The target is the bulb-type lectin domain of SD1-1, a G-type lectin S-receptor-like serine/threonine-protein kinase from Arabidopsis thaliana. The binding site spans several strands and their neighbouring loops, mixing aromatic and aliphatic side chains with a few polar and charged ones.

Target sequence: YNVITPKEFLKDGDTLSSPDQVFQLGFFSLDQEEQPQHRFLGLWYMEPFAVVWVANRNNPLYGTSGFLNLSSLGDLQLFDGEHKALWSSSSSSTKASKTANNPLLKISCSGNLISSDGEEAVLWQSFD

The binder is a 63-residue miniprotein that meets this site with two helices and the loop between them.

Starting sequence: SEERRERLLRIARRNLRHAEEVVRQPAFRDDGPAFIALRAKMRQLGERNVRKYRRIIAELEAQ

Structure prediction before any mutation:
Amino acid sequence: YNVITPKEFLKDGDTLSSPDQVFQLGFFSLDQEEQPQHRFLGLWYMEPFAVVWVANRNNPLYGTSGFLNLSSLGDLQLFDGEHKALWSSSSSSTKASKTANNPLLKISCSGNLISSDGEEAVLWQSFD
Amino acid sequence: SEERRERLLRIARRNLRHAEEVVRQPAFRDDGPAFIALRAKMRQLGERNVRKYRRIIAELEAQ
Repeated sequence: YNVITPKEFLKDGDTLSSPDQVFQLGFFSLDQEEQPQHRFLGLWYMEPFAVVWVANRNNPLYGTSGFLNLSSLGDLQLFDGEHKALWSSSSSSTKASKTANNPLLKISCSGNLISSDGEEAVLWQSFD
Repeated sequence: SEERRERLLRIARRNLRHAEEVVRQPAFRDDGPAFIALRAKMRQLGERNVRKYRRIIAELEAQ
């Protein structure tokens, strides 16, 4: 993926990439021998593999059934395989009382994870 | 060739910067134990990569 809309989920095994392919958002663990594996949603440099941002820092996923959703209001929501919300972007955002029309999720070439509306207004970004 | 050497130096210096960014990431007071363990492994990998790319750069510069 290069863009995610509310019509798609980002599942464990899928990636969202920046246009220049320098950054990816996806699910990872660094200790494959750990059982159960602690999975995190993160943003990384592809080369060398180097994680620079993590969503669910304090609430790891167990197993590979997690998914990321973009809500119709432009909020990022991380769910486990039982659809329990583990992390949300809305909890710490500067909530202006704006409604979103046609929200999009993408990564800039500088590694910023950005939720924007259809008029390209920033709703949330990882750089805040 | 000199063109290849310069390209390899650019790649190695870029990769060194990426690894250094991981090593520099701060700890936060409210990080849970699972992320603390993950961060330690991320830092260890980053430190290994810093040593690797510094070595590659030094070898290329000596040519």

All structures and changes in binding described here come from computation, and none has been checked by experiment. Each design is made from the best design so far and compared with it.

## Design 1: E21→D and F28→K

Combining E21→D in helix 1 with F28→K in the loop is predicted to improve binding. Binder E21 lies against target Y45 and V52, whereas the shorter aspartate leaves V52 and forms a hydrogen bond with Y45. K28, like the phenylalanine before it, rests against target R57, although it brings two positive charges close together. The new hydrogen bond is a plausible benefit, but the two effects cannot be separated. Both mutations are carried forward.

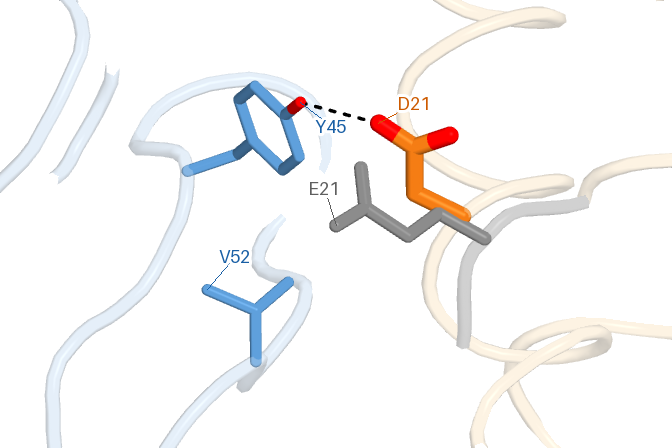
Binder mutation E21→D is shown with the old side chain in gray, the new one in orange, and target Y45 and V52 in blue. Dashes in these pictures mark polar contacts in a single prediction; only those that persist from model to model count as bonds in the text.

## Design 2: H18→R

With H18→R alone in helix 1, computed binding goes up. Arginine preserves the histidine's contact with target Y45 and its hydrogen bond to the E47 backbone, and also reaches P48. Its long, flexible chain probably covers more of this patch while still donating the bond. Elsewhere, binder Q25 gains a hydrogen bond to the target V51 backbone, while binder N15, D21 and N49 lose some packing. R18 is kept.

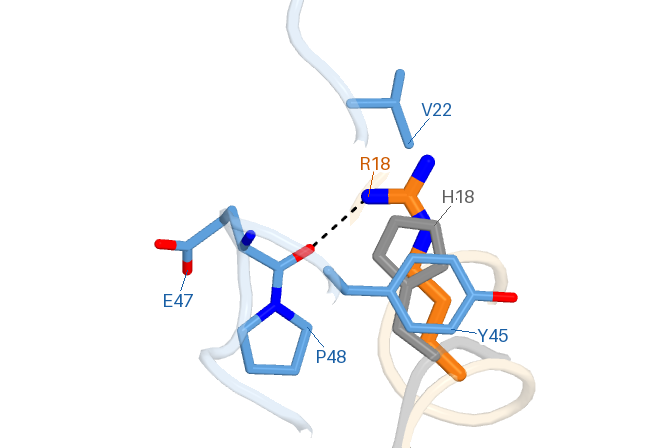
Binder mutation H18→R is shown beside target V22, Y45, E47 and P48.

## Design 3: D30→T

The loop mutation D30→T is predicted to be neutral. Both residues hydrogen-bond to target N58 through their own backbone, which may explain why exchanging the side chain matters little. New contacts from binder N15 and Y53 to target E47 bring no evident advantage, and D30 stays.

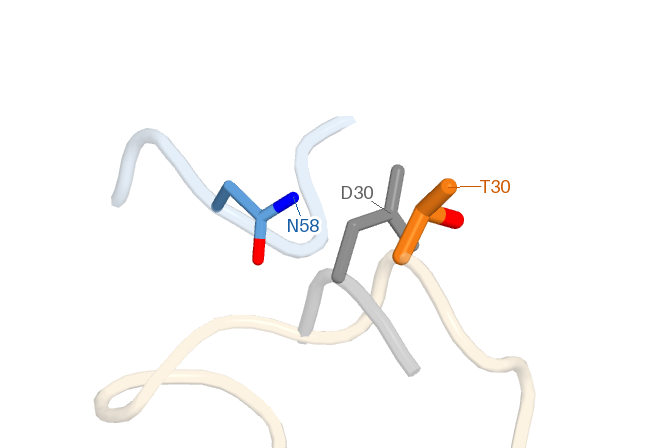
Binder mutation D30→T appears next to target N58.

## Design 4: R14→N and K28→T

The design carrying R14→N in helix 1 and K28→T in the loop ranks far lower. R14 only grazes target E47, and asparagine finds no steady partner. Threonine relieves the charge pairing with target R57 but nearly loses touch with it, and the hydrogen bond from binder D21 to target Y45 disappears. These losses may contribute, though neither mutation can be blamed alone. Design 2 remains the best so far.

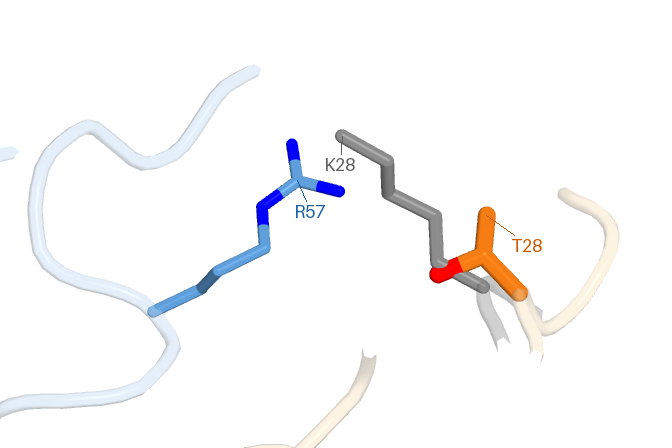
Binder mutation K28→T is drawn with target R57.

## Design 5: V22→A and K41→R

The modelled interface improves when V22→A in helix 1 is paired with K41→R in helix 2. Alanine still touches target A50, and arginine keeps the lysine's contact with target L30 while giving up target D31.

The gains lie elsewhere: binder D21 settles against target Y45, binder L45 meets target L30, and the binder P26 backbone hydrogen-bonds to target R57, although binder Q25 loses its bond to V51. A smaller residue at position 22 may let the binder seat differently, but R41 could also contribute. Both mutations are retained.

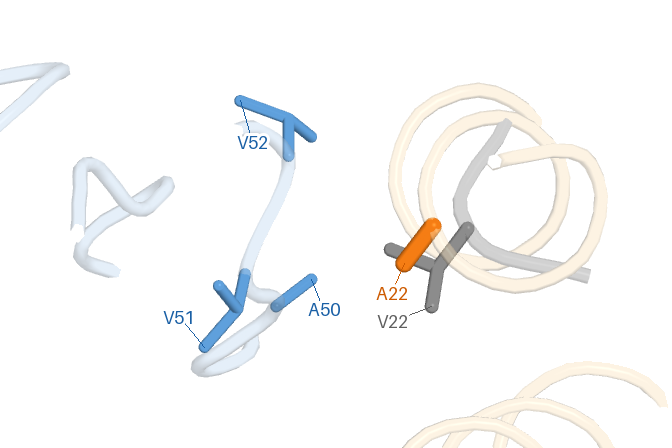
Binder mutation V22→A is shown near target A50, V51 and V52.

## Design 6: Q25→M and A27→S

Two loop mutations, Q25→M and A27→S, leave computed binding about the same. Glutamine contacts target V52, and the nonpolar methionine spreads onto V51 and W53 as well. Serine, like alanine, only brushes target R57. Meanwhile binder R41 and L45 lose contact with target L30, which may offset the wider packing. Neither mutation is kept.

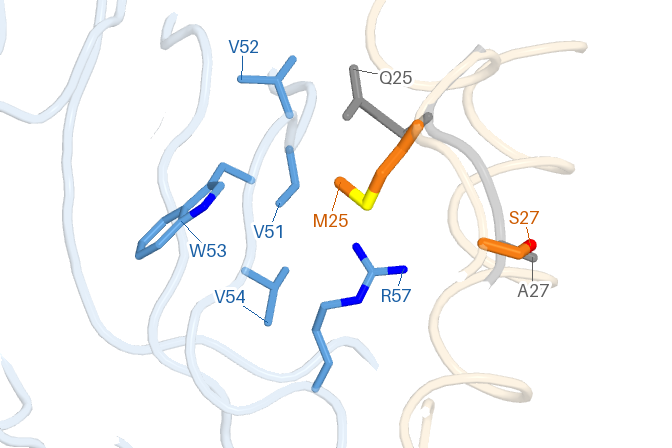
Binder mutations Q25→M and A27→S appear with target V51, V52, W53, V54 and R57.

## Design 7: Q25→Y and L45→F

Introducing Q25→Y in the loop and L45→F in helix 2 is predicted to be neutral. Tyrosine keeps the contact with target V52, reaches W53 and hydrogen-bonds to the V54 backbone. Phenylalanine meets target L30 as leucine does, and binder R41 gains a salt bridge to target D31. The added contacts do not explain the unchanged ranking. Design 5 remains the best so far.

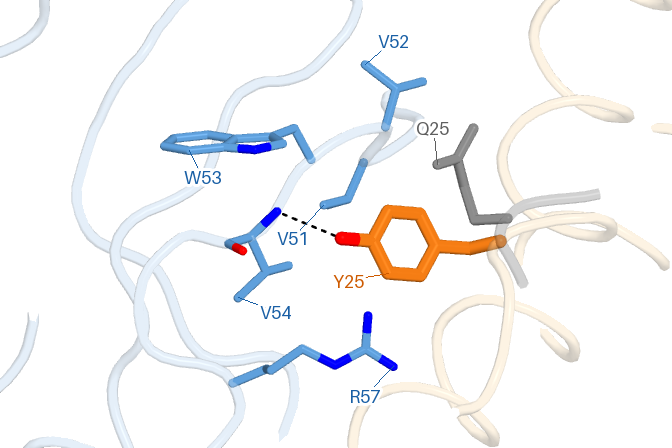
Binder mutation Q25→Y is drawn alongside target V51, V52, W53, V54 and R57.

## Design 8: R18→I and P26→H

With R18→I in helix 1 and P26→H in the loop, the modelled interface deteriorates sharply. Isoleucine still touches target Y45 and P48, but its hydrocarbon side chain cannot hydrogen-bond to the E47 backbone. Histidine bonds to the target V51 backbone, while the bond from the proline backbone to target R57 is lost.

Binder D21 and A22 also lose their hold on target Y45 and A50, suggesting that helix 1 sits less well. Either mutation could be responsible, and both are discarded.

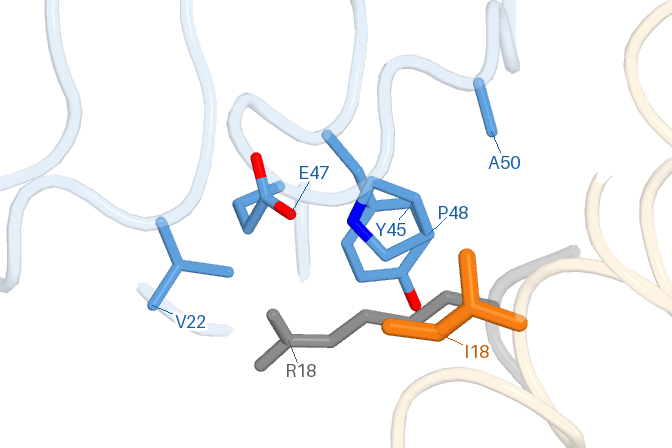
Binder mutation R18→I is shown among target V22, Y45, E47, P48 and A50.

## Design 9: K28→S and F35→N

Together, K28→S in the loop and F35→N in helix 2 are predicted to be strongly deleterious. F35 lies across target V54 and R57. Asparagine contacts R57 and N58 and makes a backbone hydrogen bond, but leaves V54. Serine retains little of the lysine's contact with R57, and the salt bridge from binder D31 to that arginine breaks. A small polar amide is probably a poor substitute for a ring on this surface, although K28→S may share the cost. Neither is carried forward.

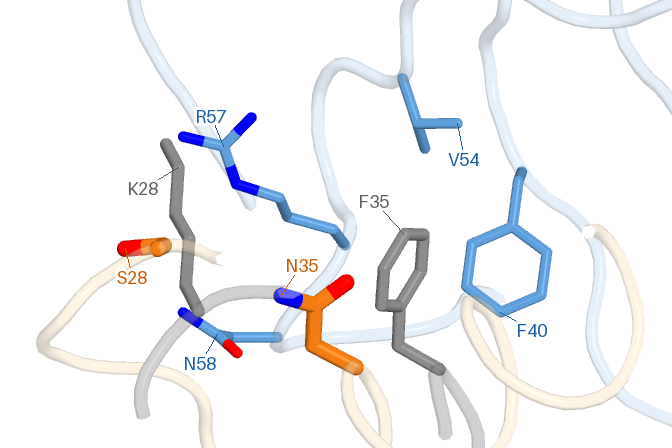
Binder mutations F35→N and K28→S appear with target F40, V54, R57 and N58.

## Design 10: K28→S and R41→M

Computed binding goes down when K28→S is combined with R41→M in helix 2. Serine again scarcely reaches target R57. Methionine keeps the contact with target L30 and adds target D31, but has no positive charge to complement that acid. Binder A34, L45 and Y53 also lose contacts with target H38, L30 and P48, respectively, so the cost may be spread across the interface. Both mutations are dropped.

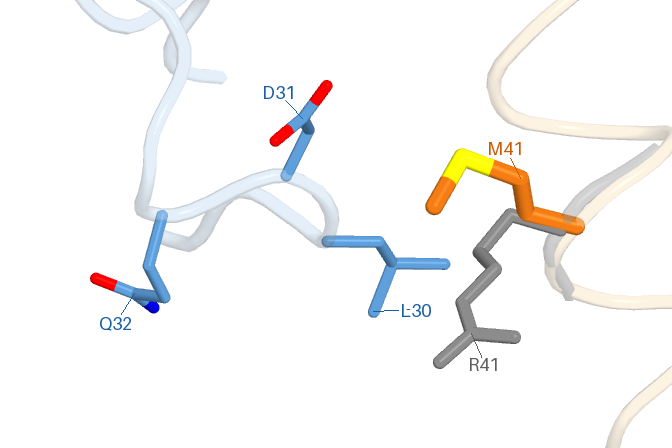
Binder mutation R41→M is drawn beside target L30, D31 and Q32.

## Design 11: Q25→L and M42→I

The design with Q25→L in the loop and M42→I in helix 2 ranks higher. Leucine contacts target V52 just as glutamine does, while isoleucine keeps the methionine's contact with target V51 and loses L30. The contacts alone do not explain the gain. Branched hydrocarbon side chains may fit these valines well, and leucine should cost less to withdraw from water than glutamine. Both are kept in the new best design so far, their separate contributions unknown.

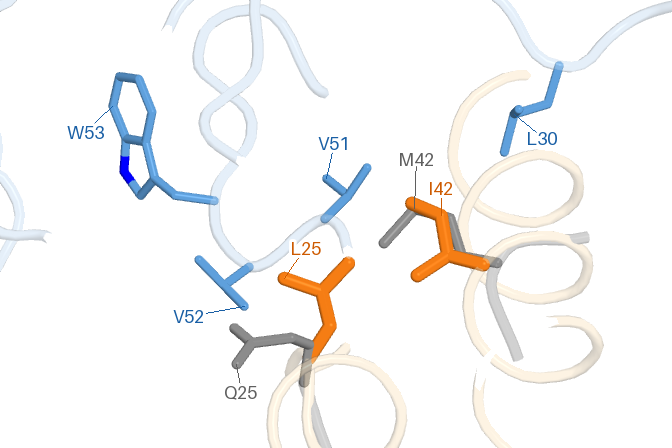
Binder mutations Q25→L and M42→I are shown with target L30, V51, V52 and W53.

## Design 12: K28→S and A34→E

Pairing K28→S with A34→E in helix 2 leaves the ranking essentially unchanged. Serine gives up most of the contact with target R57. Glutamate preserves the alanine's contacts with target H38 and P60 and adds a hydrogen bond to Y62. Either that bond compensates for losing lysine, or K28→S costs little and its partners account for the earlier declines. Neither mutation is adopted.

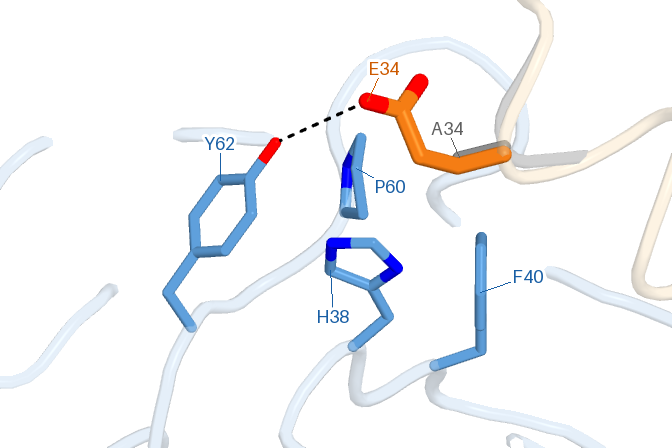
Binder mutation A34→E appears near target H38, F40, P60 and Y62.

## Design 13: L25→W and L38→G

The combination of L25→W in the loop and L38→G in helix 2 is predicted to impair binding severely. Tryptophan extends the leucine's contact with target V52 along the strand from V51 to V54 and hydrogen-bonds to its backbone. Binder L38, however, nestles against target F28, L30 and F40, whereas glycine only skims L30. Glycine uncovers this hydrophobic patch and tends to destabilize helices, making it the likelier cause, though a penalty from the bulky tryptophan cannot be excluded. Both are discarded.

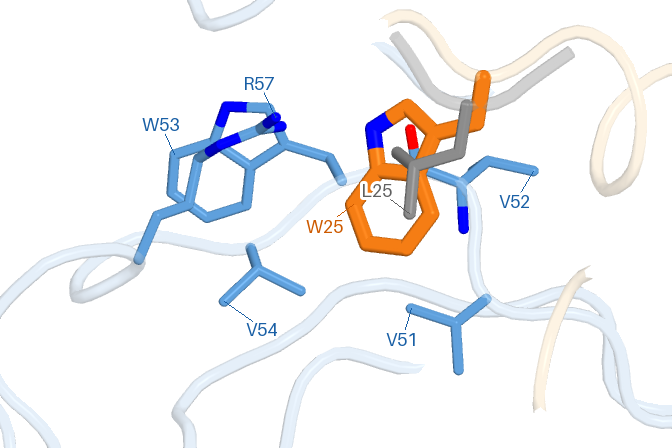
Binder mutation L25→W is shown with target V51, V52, W53, V54 and R57.

## Design 14: D21→Y and D30→N

With D21→Y in helix 1 and D30→N in the loop, the design ranks lower. Tyrosine lies against target Y45 and V52, as the starting glutamate does, and likewise lacks the aspartate's hydrogen bond to Y45. Binder position 30 has only marginal contact with target N58 before and after. Its earlier tolerance of threonine points toward the lost hydrogen bond as the cause, without proving it. Both aspartates stay.

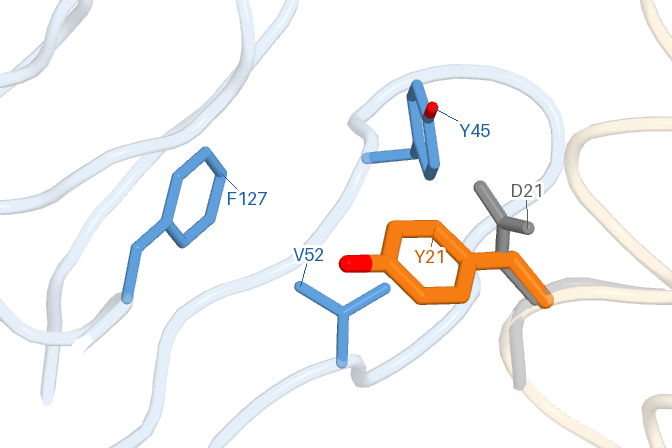
Binder mutation D21→Y is drawn near target Y45, V52 and F127.

## Design 15: A34→S and F35→Y

The adjacent helix 2 mutations A34→S and F35→Y are predicted to be deleterious. Serine loosens the alanine's contacts with target H38 and P60, while tyrosine occupies the phenylalanine's place on V54 and R57. Each adds a hydroxyl that gains no hydrogen bond to the target, unlike E34 earlier, so either may lose water without compensation. Neither is kept.

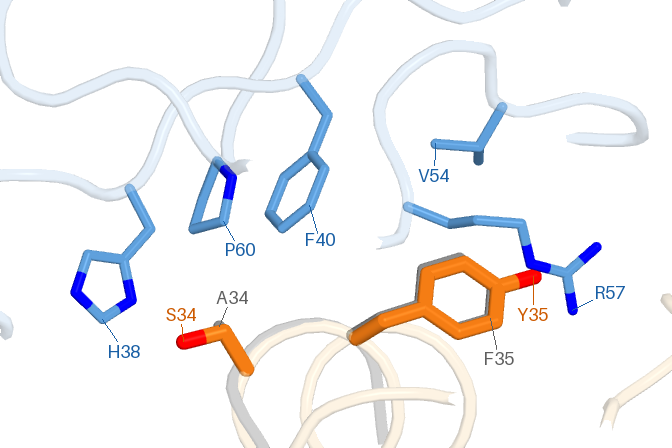
Binder mutations F35→Y and A34→S appear with target H38, F40, V54, R57 and P60.

## The final design

Design 11 is the best overall, carrying H18→R, E21→D, V22→A, Q25→L, F28→K, K41→R and M42→I. It ranks far above the starting design, and its interface is predicted with confidence.

Final sequence: SEERRERLLRIARRNLRRAEDAVRLPAKRDDGPAFIALRARIRQLGERNVRKYRRIIAELEAQ

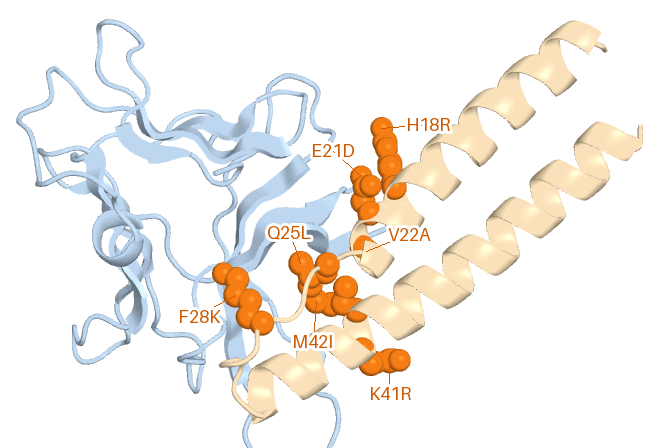
The final complex is shown with the target in pale blue, the binder in pale orange, and side chains that differ from the start as orange spheres.

## What the target wants from a binder

Along helix 1, the predictions favor side chains that combine packing with hydrogen bonding. R18, the only improvement tested alone, covers target Y45 and P48 and bonds to the E47 backbone. The short acid D21 bonds to target Y45, and a small A22 suffices against target A50.

Along helix 2, they favor nonpolar coverage: leucine at 38 on target F28, L30 and F40, phenylalanine at 35 on V54 and R57, and isoleucine at 42 on V51. Alanine at 34 fits against target H38 and P60, while binder R41 and L45 meet target L30. In the loop, the favored arrangement puts leucine at 25 on target V52 and surrounds target R57 with the binder's P26 backbone, K28 side chain and acidic D31.

The changes to avoid are inferred from paired mutations: removing the hydrogen bonds at binder positions 18 and 21, making 35 more polar, or stripping the side chain from 38. Shortening K28 never accompanies a predicted gain. Nor does placing methionine, tyrosine or tryptophan at 25, even though each touches more of the target.